The target is a helix-turn-helix protein from Actinoplanes: MITQRPAYDYAALGVAISKARRAAELTVEALGERSGVSRRHLIDIEQGNKKVSAGLLYAIAAGLGIDGGDLFREGYPDSARDS

The starting binder is an antibody Fv, numbered sequentially along its heavy (H:) and light (L:) chains: VH: QVQLVQSGAEVKKPGSSVKVSCKASGGTFFSPIISWVRQAPGQGLEWMGWINAVTGKTNYAQKFQGRVIITADESSNTAYMELNSLKSEDTAVYYCAKNLLFFNFKTGTPLGFALIIWGQGTMVTVSS VL: DIVLTQTPLSLPVSLGDQASISCRSSQSLLSSDGNTYLHWYLQKPGQSPKLLIYKVSNRYSGVPDRFSGSGSGTDFTLKISRVEAEDLGVYFCSQGNPNLELTFGAGTKLELK

Here is the predicted structure of the unmutated complex.
Amino acid sequence: MITQRPAYDYAALGVAISKARRAAELTVEALGERSGVSRRHLIDIEQGNKKVSAGLLYAIAAGLGIDGGDLFREGYPDSARDS
Amino acid sequence: QVQLVQSGAEVKKPGSSVKVSCKASGGTFFSPIISWVRQAPGQGLEWMGWINAVTGKTNYAQKFQGRVIITADESSNTAYMELNSLKSEDTAVYYCAKNLLFFNFKTGTPLGFALIIWGQGTMVTVSS
Amino acid sequence: DIVLTQTPLSLPVSLGDQASISCRSSQSLLSSDGNTYLHWYLQKPGQSPKLLIYKVSNRYSGVPDRFSGSGSGTDFTLKISRVEAEDLGVYFCSQGNPNLELTFGAGTKLELK
Repeated sequence: MITQRPAYDYAALGVAISKARRAAELTVEALGERSGVSRRHLIDIEQGNKKVSAGLLYAIAAGLGIDGGDLFREGYPDSARDS
Repeated sequence: QVQLVQSGAEVKKPGSSVKVSCKASGGTFFSPIISWVRQAPGQGLEWMGWINAVTGKTNYAQKFQGRVIITADESSNTAYMELNSLKSEDTAVYYCAKNLLFFNFKTGTPLGFALIIWGQGTMVTVSS
Repeated sequence: DIVLTQTPLSLPVSLGDQASISCRSSQSLLSSDGNTYLHWYLQKPGQSPKLLIYKVSNRYSGVPDRFSGSGSGTDFTLKISRVEAEDLGVYFCSQGNPNLELTFGAGTKLELK
């Protein structure tokens, strides 16, 4: 029997980033400028198509004006959050 | 690290206006929302309002509505607070601070905020 | 608007004492998400205020564990288990909702006897 650790959910993280960005009324380009991330890279991140390093996650959170830990928790695997 | 650096002390006459600047330095990351807070000598803290530096949207405390104008220049990472029709009771230290937003990721709505990085303060003295 | 009432306004202590500061809100601060967005700031002499505790009980980065916050609804408390010289200054409670004004309590001055 192979035991696997739950993977971090980059799709959930991307949704969380997109929601927070829209609530702050920021364009993807504006958030990218504030976070040091290209527009194309941020689009991929919001769509869940790119992994996000811890350093980049905190840069995005800073650009949104939100707590990086709160944002990080949005990518926690569902199995870690249920029951 | 990121710092908020404010313009220097000012001495003003009653009836005039003052405009205090607040510049982010030490990084490319600038929180979109900046608050202004003042403190009269020996007194507590009064929140004056905030601005979303990207959209220009403001929210002013009712006490200052009609007298305060908060603006931002995104290209220079600088926010400004202008207070009009100055009176002696406007003598205070004026602070800028970055907002930290608490956010409900399920509903997509803001829940609250705190002030996490404060400028050094700008003393404004109003005297005749 | 929400009014925050701090007691006491002045709290004389000796170094090593336990200190307790109260903040009472004119209405419940419980949010729809079950959290409470009440914060504490410390302003040391000659300095800008700095965030100390957020959301009732969470210590901000670099804040020693001798500081603790508690409370719910309308009544909140900040405790210092053993006062040190660097803890002297004025403590403000605050609430901040983006849909409402940010408000501060009047402050509690922690000072030597």

Every structure and binding outcome here comes from computation, not measurement.

## Round 1: H:A53P and H:N99D

H:A53 in CDR-H2 has no steady contact, and H:N99 in CDR-H3 only grazes G65 (target residues carry no prefix). What do proline and aspartate do in their places?

The pair underperforms the parent, the best design so far, in silico. H:P53 brushes R34 and H:D99 still grazes G65, while H:P32 gains G65 and H:L101 loses I66. The loops may have shifted, though either change could be responsible.

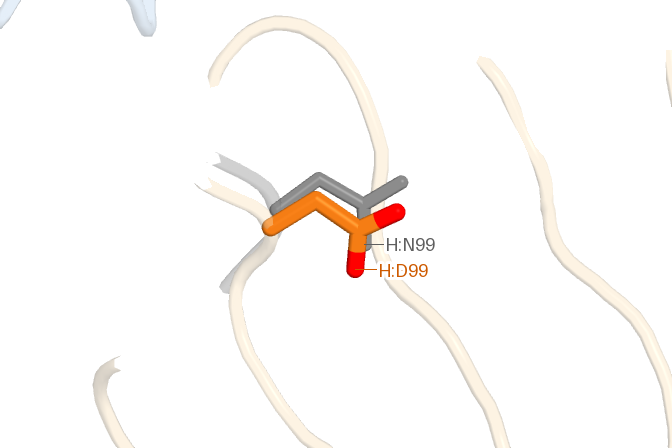
H:N99D, with the old side chain gray and the new one orange; target residues, blue in close-ups, are too distant to appear. Only one of the repeated predictions is pictured each time, with dashes for its possible hydrogen bonds; the text follows the consensus of the predictions, so the two can differ.

## Round 2: H:N99M and H:F103M

H:F103 in CDR-H3 rests against K19, A20 and A23 on a target helix. What if both it and the peripheral H:N99 become methionine?

The variant matches the parent in silico. H:M99 still skims G65, H:M103 keeps only A20, and H:F105 loses its backbone hydrogen bond to K19. New contacts from H:S31 and H:P32 to R34 may compensate.

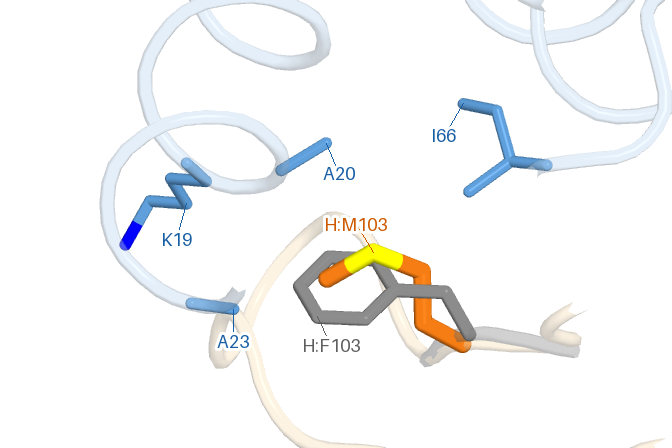
H:F103M beside target K19, A20, A23 and I66.

## Round 3: H:A53G and H:T55L

In CDR-H2, H:T55 lies against E25, while H:A53 has no regular partner. How does the loop take leucine at 55 and glycine at 53?

In silico, it underperforms. H:L55 still meets E25 and H:G53 stays unengaged, but H:F29 loses S35 and H:L101 loses I66. Leucine offers glutamate no side-chain hydrogen bond, and glycine may loosen the loop; either could matter.

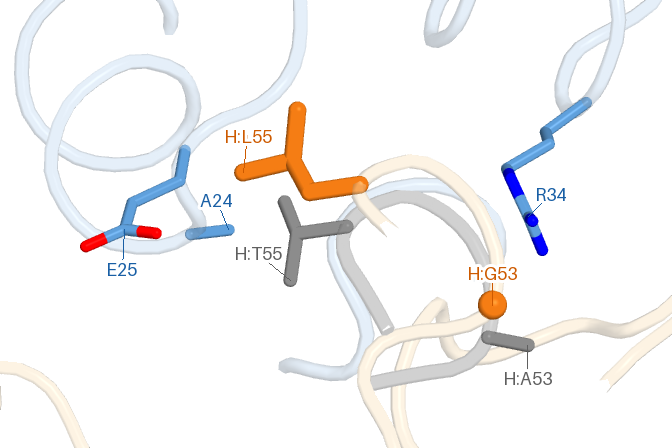
H:T55L and H:A53G with target A24, E25 and R34.

## Round 4: H:N99D and H:G108F

Two CDR-H3 residues hardly reach the target, H:N99 at G65 and H:G108 at A23. What happens when they become aspartate and phenylalanine?

This design underperforms by a wide margin in silico and cannot be placed reliably on the target. Replacing glycine with a bulky ring might distort the loop, but H:N99D also featured in round 1's setback.

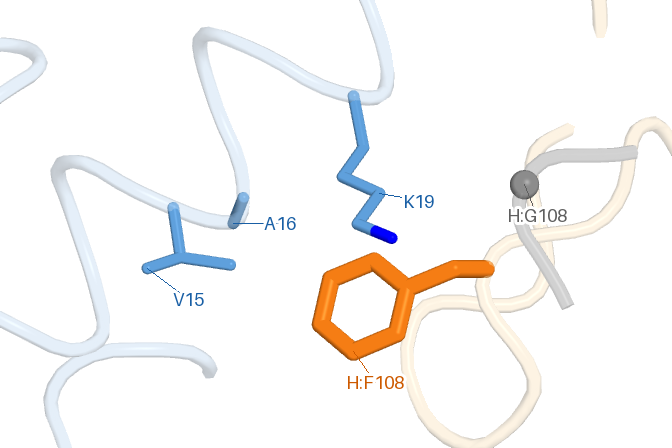
H:G108F with target V15, A16 and K19.

## Round 5: H:F29S and H:L101W

H:F29 in CDR-H1 touches R34, S35, A59 and A62. H:L101 in CDR-H3 touches I66 and shares a backbone hydrogen bond with G65. What comes of shrinking the first and enlarging the second?

The computed result is a tie. H:S29 merely brushes R34, and H:W101 loses I66 but keeps the G65 bond, which needs no particular side chain. H:S31 and H:P32 pick up R34, perhaps offsetting the lost packing.

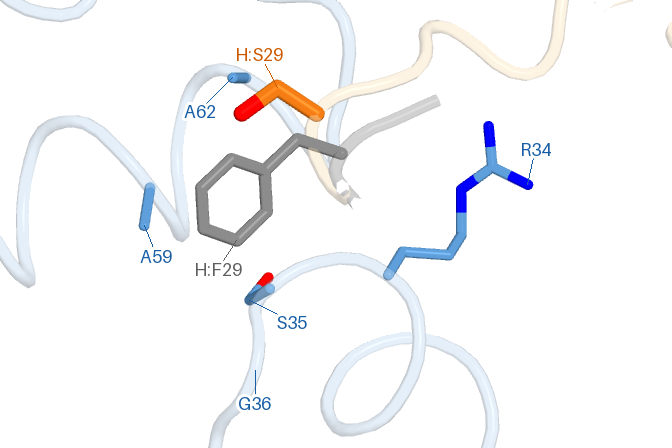
H:F29S with target R34, S35, G36, A59 and A62.

## Round 6: H:F30S and H:N99S

H:F30 in CDR-H1 leans on R34 and hydrogen-bonds to it through the backbone, while H:N99 skims G65. How does serine fare at both?

The parent outperforms this pair in silico. H:S30 keeps the bond but loses the packing, and H:S99 remains marginal. A long side chain at 30 may help cover R34, although the two changes are not separated.

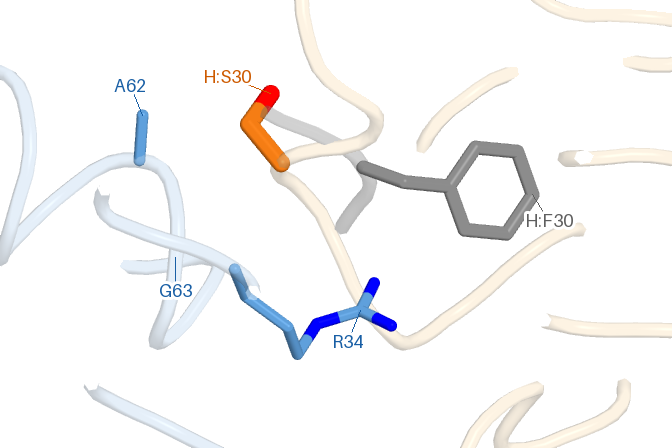
H:F30S near target R34, A62 and G63.

## Round 7: H:F103T

What if H:F103, covering K19, A20 and A23, becomes a small, branched threonine?

The design holds level in silico. H:T103 touches only A20, and the backbone bonds from H:F105 and H:K106 to K19 disappear. Meanwhile H:K57 forms a salt bridge with E25 and H:F105 reaches A20, so gains and losses plausibly cancel.

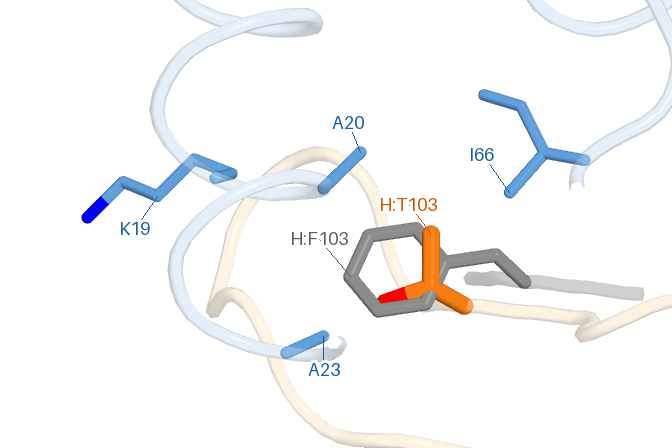
H:F103T facing target K19, A20, A23 and I66.

## Round 8: H:T55E

H:T55 sits against E25 in a target loop. What does glutamate do there?

It underperforms in silico, leaving no dependable model of the complex. Repulsion between two neighboring negative charges is a likely cause.

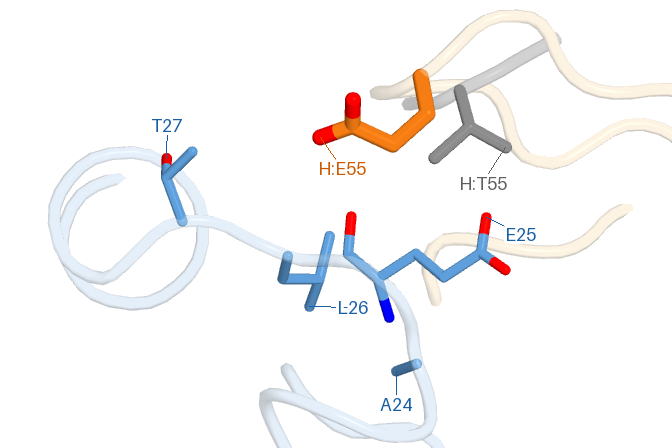
H:T55E with target A24, E25, L26 and T27.

## Round 9: H:F105W

H:F105 in CDR-H3 nestles among the target's A16, I66, D70, L71 and E74, with its backbone bonded to K19. How does a larger ring compare?

Tryptophan underperforms phenylalanine in silico. It keeps most contacts and adds A20 but loses D70, while H:F29 loses A59. The site may fit the smaller ring more closely.

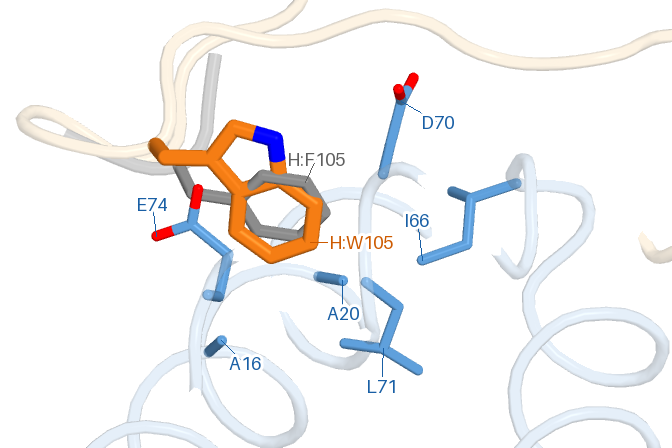
H:F105W among target A16, A20, I66, D70, L71 and E74.

## Round 10: H:F103I

How does isoleucine do in place of H:F103, against K19, A20 and A23?

It outperforms the parent by a large margin in silico and is carried forward. H:I103 holds A20 and A23, H:K57 bridges to E25, and H:F105 gains A20, although H:F29 and H:L101 shed some packing. Threonine brought the same gains but let go of A23. A branched, fully nonpolar side chain probably suits the flat patch that these two alanines make on the helix.

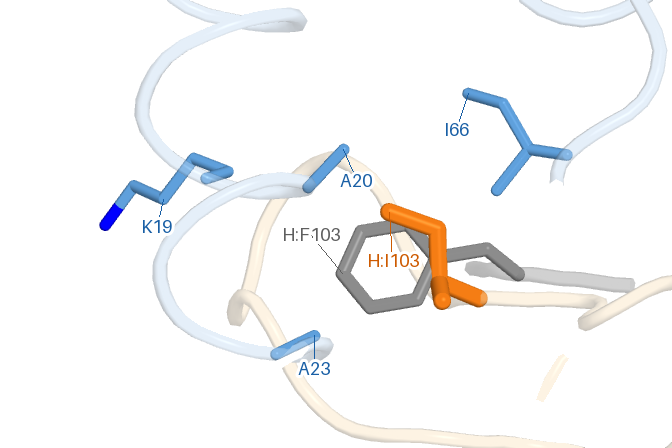
H:F103I against target K19, A20, A23 and I66.

## Round 11: H:F30K and H:A53T

In the new parent, H:F30 only skims R34, A62 and G63, and H:A53 brushes R34. What do lysine and threonine bring?

Performance in silico stays about the same, so neither is kept. H:K30 makes a backbone hydrogen bond to R34, H:T53 remains peripheral, and H:F29 loses A62. This may be an even trade.

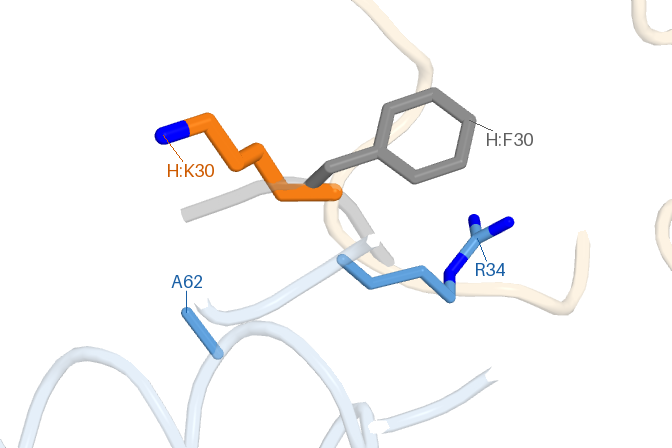
H:F30K beside target R34 and A62.

## Round 12: H:N52D

H:N52 in CDR-H2 hydrogen-bonds to the backbone of A24. What follows from swapping its amide for a similarly shaped acid?

The variant underperforms severely in silico, with no trustworthy binding arrangement. Asparagine can donate a hydrogen bond to a backbone carbonyl, whereas aspartate cannot. That loss, perhaps compounded by negative charge near E25, is the likely explanation.

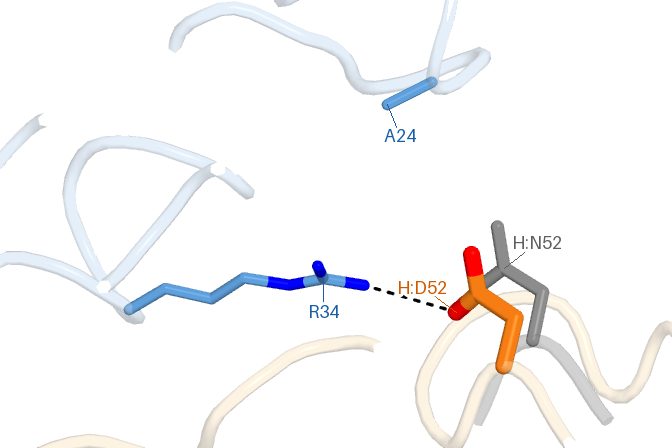
H:N52D with target A24 and R34.

## Round 13: H:T55R and H:F105I

H:T55 meets E25, and H:F105 now touches A16, A20, I66, D70, L71 and E74. What about arginine at 55 with isoleucine at 105?

Together they greatly underperform in silico, and the antibody's placement becomes uncertain. Losing the well-surrounded ring could be costly, or arginine could be too large despite its complementary charge. This round cannot distinguish the two.

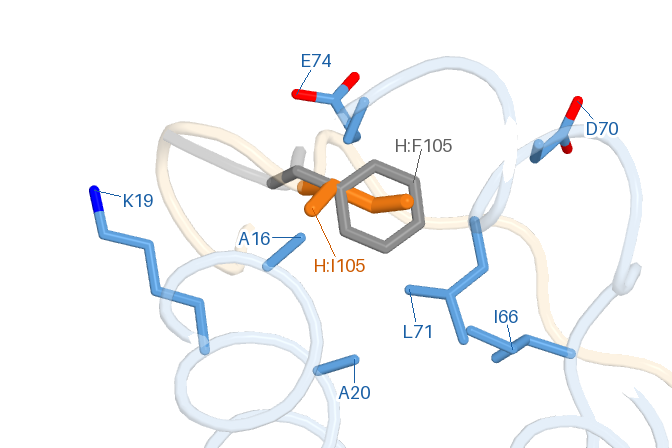
H:F105I with target A16, K19, A20, I66, D70, L71 and E74.

## Round 14: H:I103L and H:P110V

H:I103 covers A20 and A23, while H:P110, further along CDR-H3, just reaches A23. How do leucine and valine compare?

They underperform the parent in silico. H:L103 keeps A20 but exchanges A23 for I66, H:V110 still hardly meets A23, and H:F29 loses A62. Leucine branches farther from the backbone and may cover the helix less well, though valine could contribute.

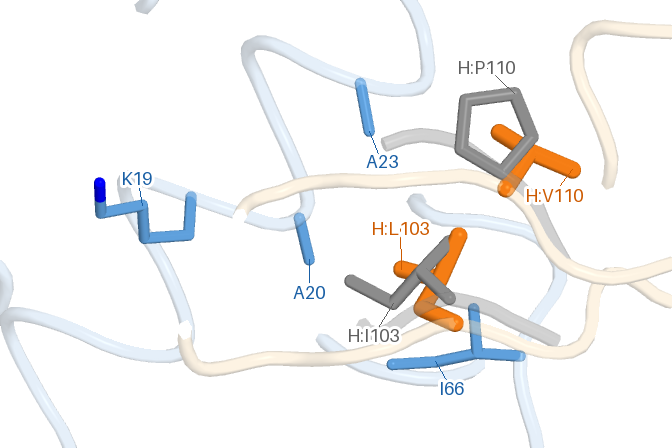
H:I103L and H:P110V with target K19, A20, A23 and I66.

## Round 15: H:T55S and H:P110I

With H:T55 resting on E25 and H:P110 grazing A23, what is the effect of serine at 55 and isoleucine at 110?

This combination outperforms in silico and becomes the parent. H:S55 hydrogen-bonds to E25, H:I110 settles against A23, and H:L101 adds packing with G65. Serine may aim its hydroxyl more freely, and isoleucine reaches farther than proline or valine. Either or both could account for the gain.

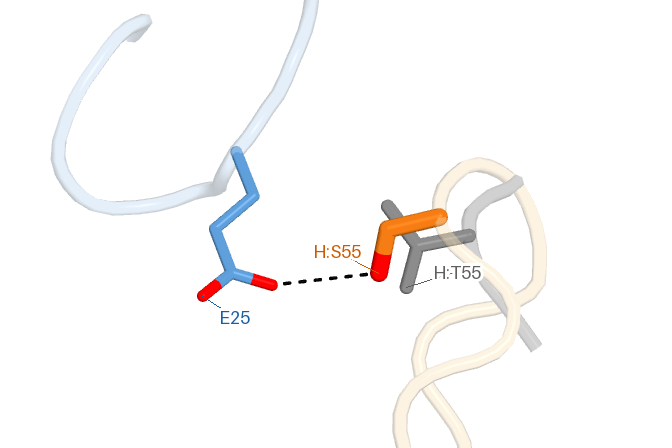
H:T55S next to target E25.

## Round 16: H:I110Y

H:I110 now lies against A23. What happens with tyrosine there?

In silico the change underperforms, even though H:Y110 keeps that contact and adds a hydrogen bond to the A23 backbone. The contacts do not explain the result.

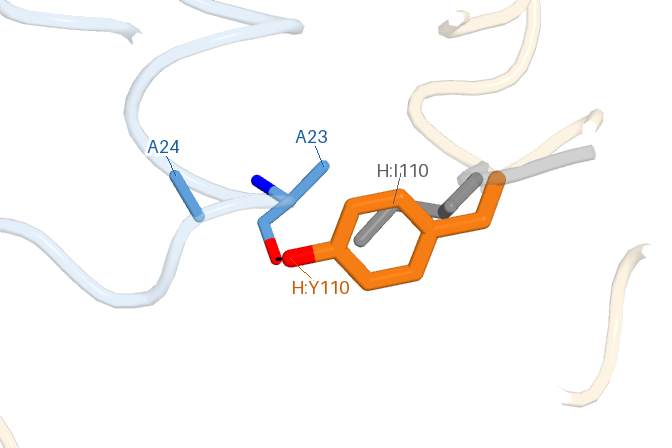
H:I110Y beside target A23 and A24.

## Round 17: H:F30K

In the current parent, H:F30 makes a backbone hydrogen bond to R34. What does lysine do as a single change?

It outperforms the parent in silico and is kept. H:K30 retains the bond, lies along R34 and adds a backbone-to-backbone hydrogen bond with A62. Since lysine and arginine are both positive, shape is a likelier reason than charge. The tie in round 11 included H:A53T and used an earlier parent, so the benefit appears to depend on context.

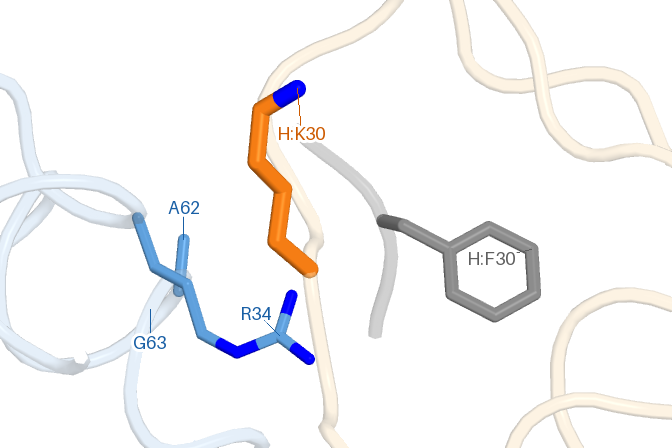
H:F30K with target R34, A62 and G63.

## Round 18: H:T28M and H:P32Y

In CDR-H1, H:T28 grazes A62 and H:P32 rests on L26. How do the larger methionine and tyrosine fare?

The parent far outperforms them in silico. H:M28 only brushes E33 and R34, and H:Y32 meets R34 instead of L26. L:K55 gains a salt bridge with D70, but H:F29 loses G65 and H:K30 loses its bond to A62. Proline may have been holding the loop in shape, though its role is not isolated.

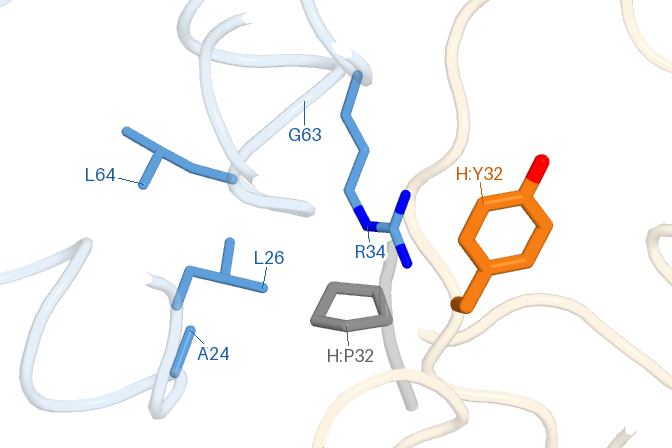
H:P32Y among target A24, L26, R34, G63 and L64.

## The final design

The best design comes from round 17. It carries H:F30K, H:T55S, H:F103I and H:P110I, far outperforms the start in silico, and has a confidently predicted interface.

Its sequence is: VH: QVQLVQSGAEVKKPGSSVKVSCKASGGTFKSPIISWVRQAPGQGLEWMGWINAVSGKTNYAQKFQGRVIITADESSNTAYMELNSLKSEDTAVYYCAKNLLFINFKTGTILGFALIIWGQGTMVTVSS VL: DIVLTQTPLSLPVSLGDQASISCRSSQSLLSSDGNTYLHWYLQKPGQSPKLLIYKVSNRYSGVPDRFSGSGSGTDFTLKISRVEAEDLGVYFCSQGNPNLELTFGAGTKLELK

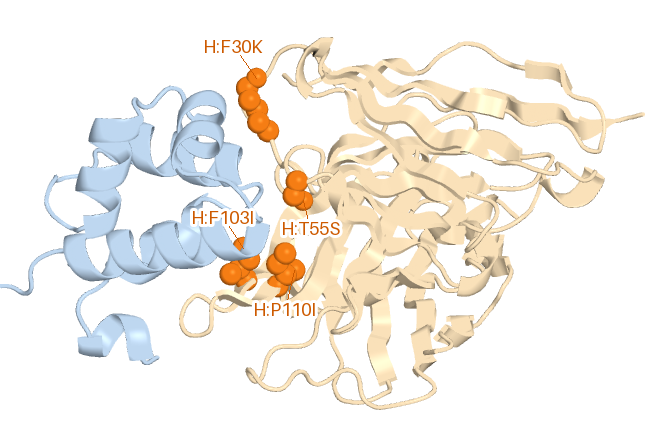
The final complex, with the target pale blue, the binder pale orange and the changed side chains as orange spheres.

## What this target wants

The predictions favor nonpolar packing from CDR-H3. Isoleucine at H:103 covers A20, A23 and I66, and phenylalanine at H:105 fills the site around A16, I66 and L71. H:L100 adds contact with I66, H:L101 bonds to the G65 backbone, and H:I110 rests on A23.

Around that core, they favor well-matched polar groups: a hydrogen-bond donor at H:52 for the A24 backbone, a small hydroxyl at H:55 and lysine at H:57 for E25, and framework H:E74 opposite R34. In CDR-H1, H:F29 covers A62 and G65, a long lysine at H:30 engages R34 and A62, and H:P32 joins CDR-H2's H:V54 on L26.

The predictions disfavor acids at H:52 or H:55, tryptophan at H:105 and tyrosine at H:110. Paired changes also suggest caution about large residues at H:55 and about replacing H:P32 or H:G108. Across these models, a close fit seems to count for more than extra bulk.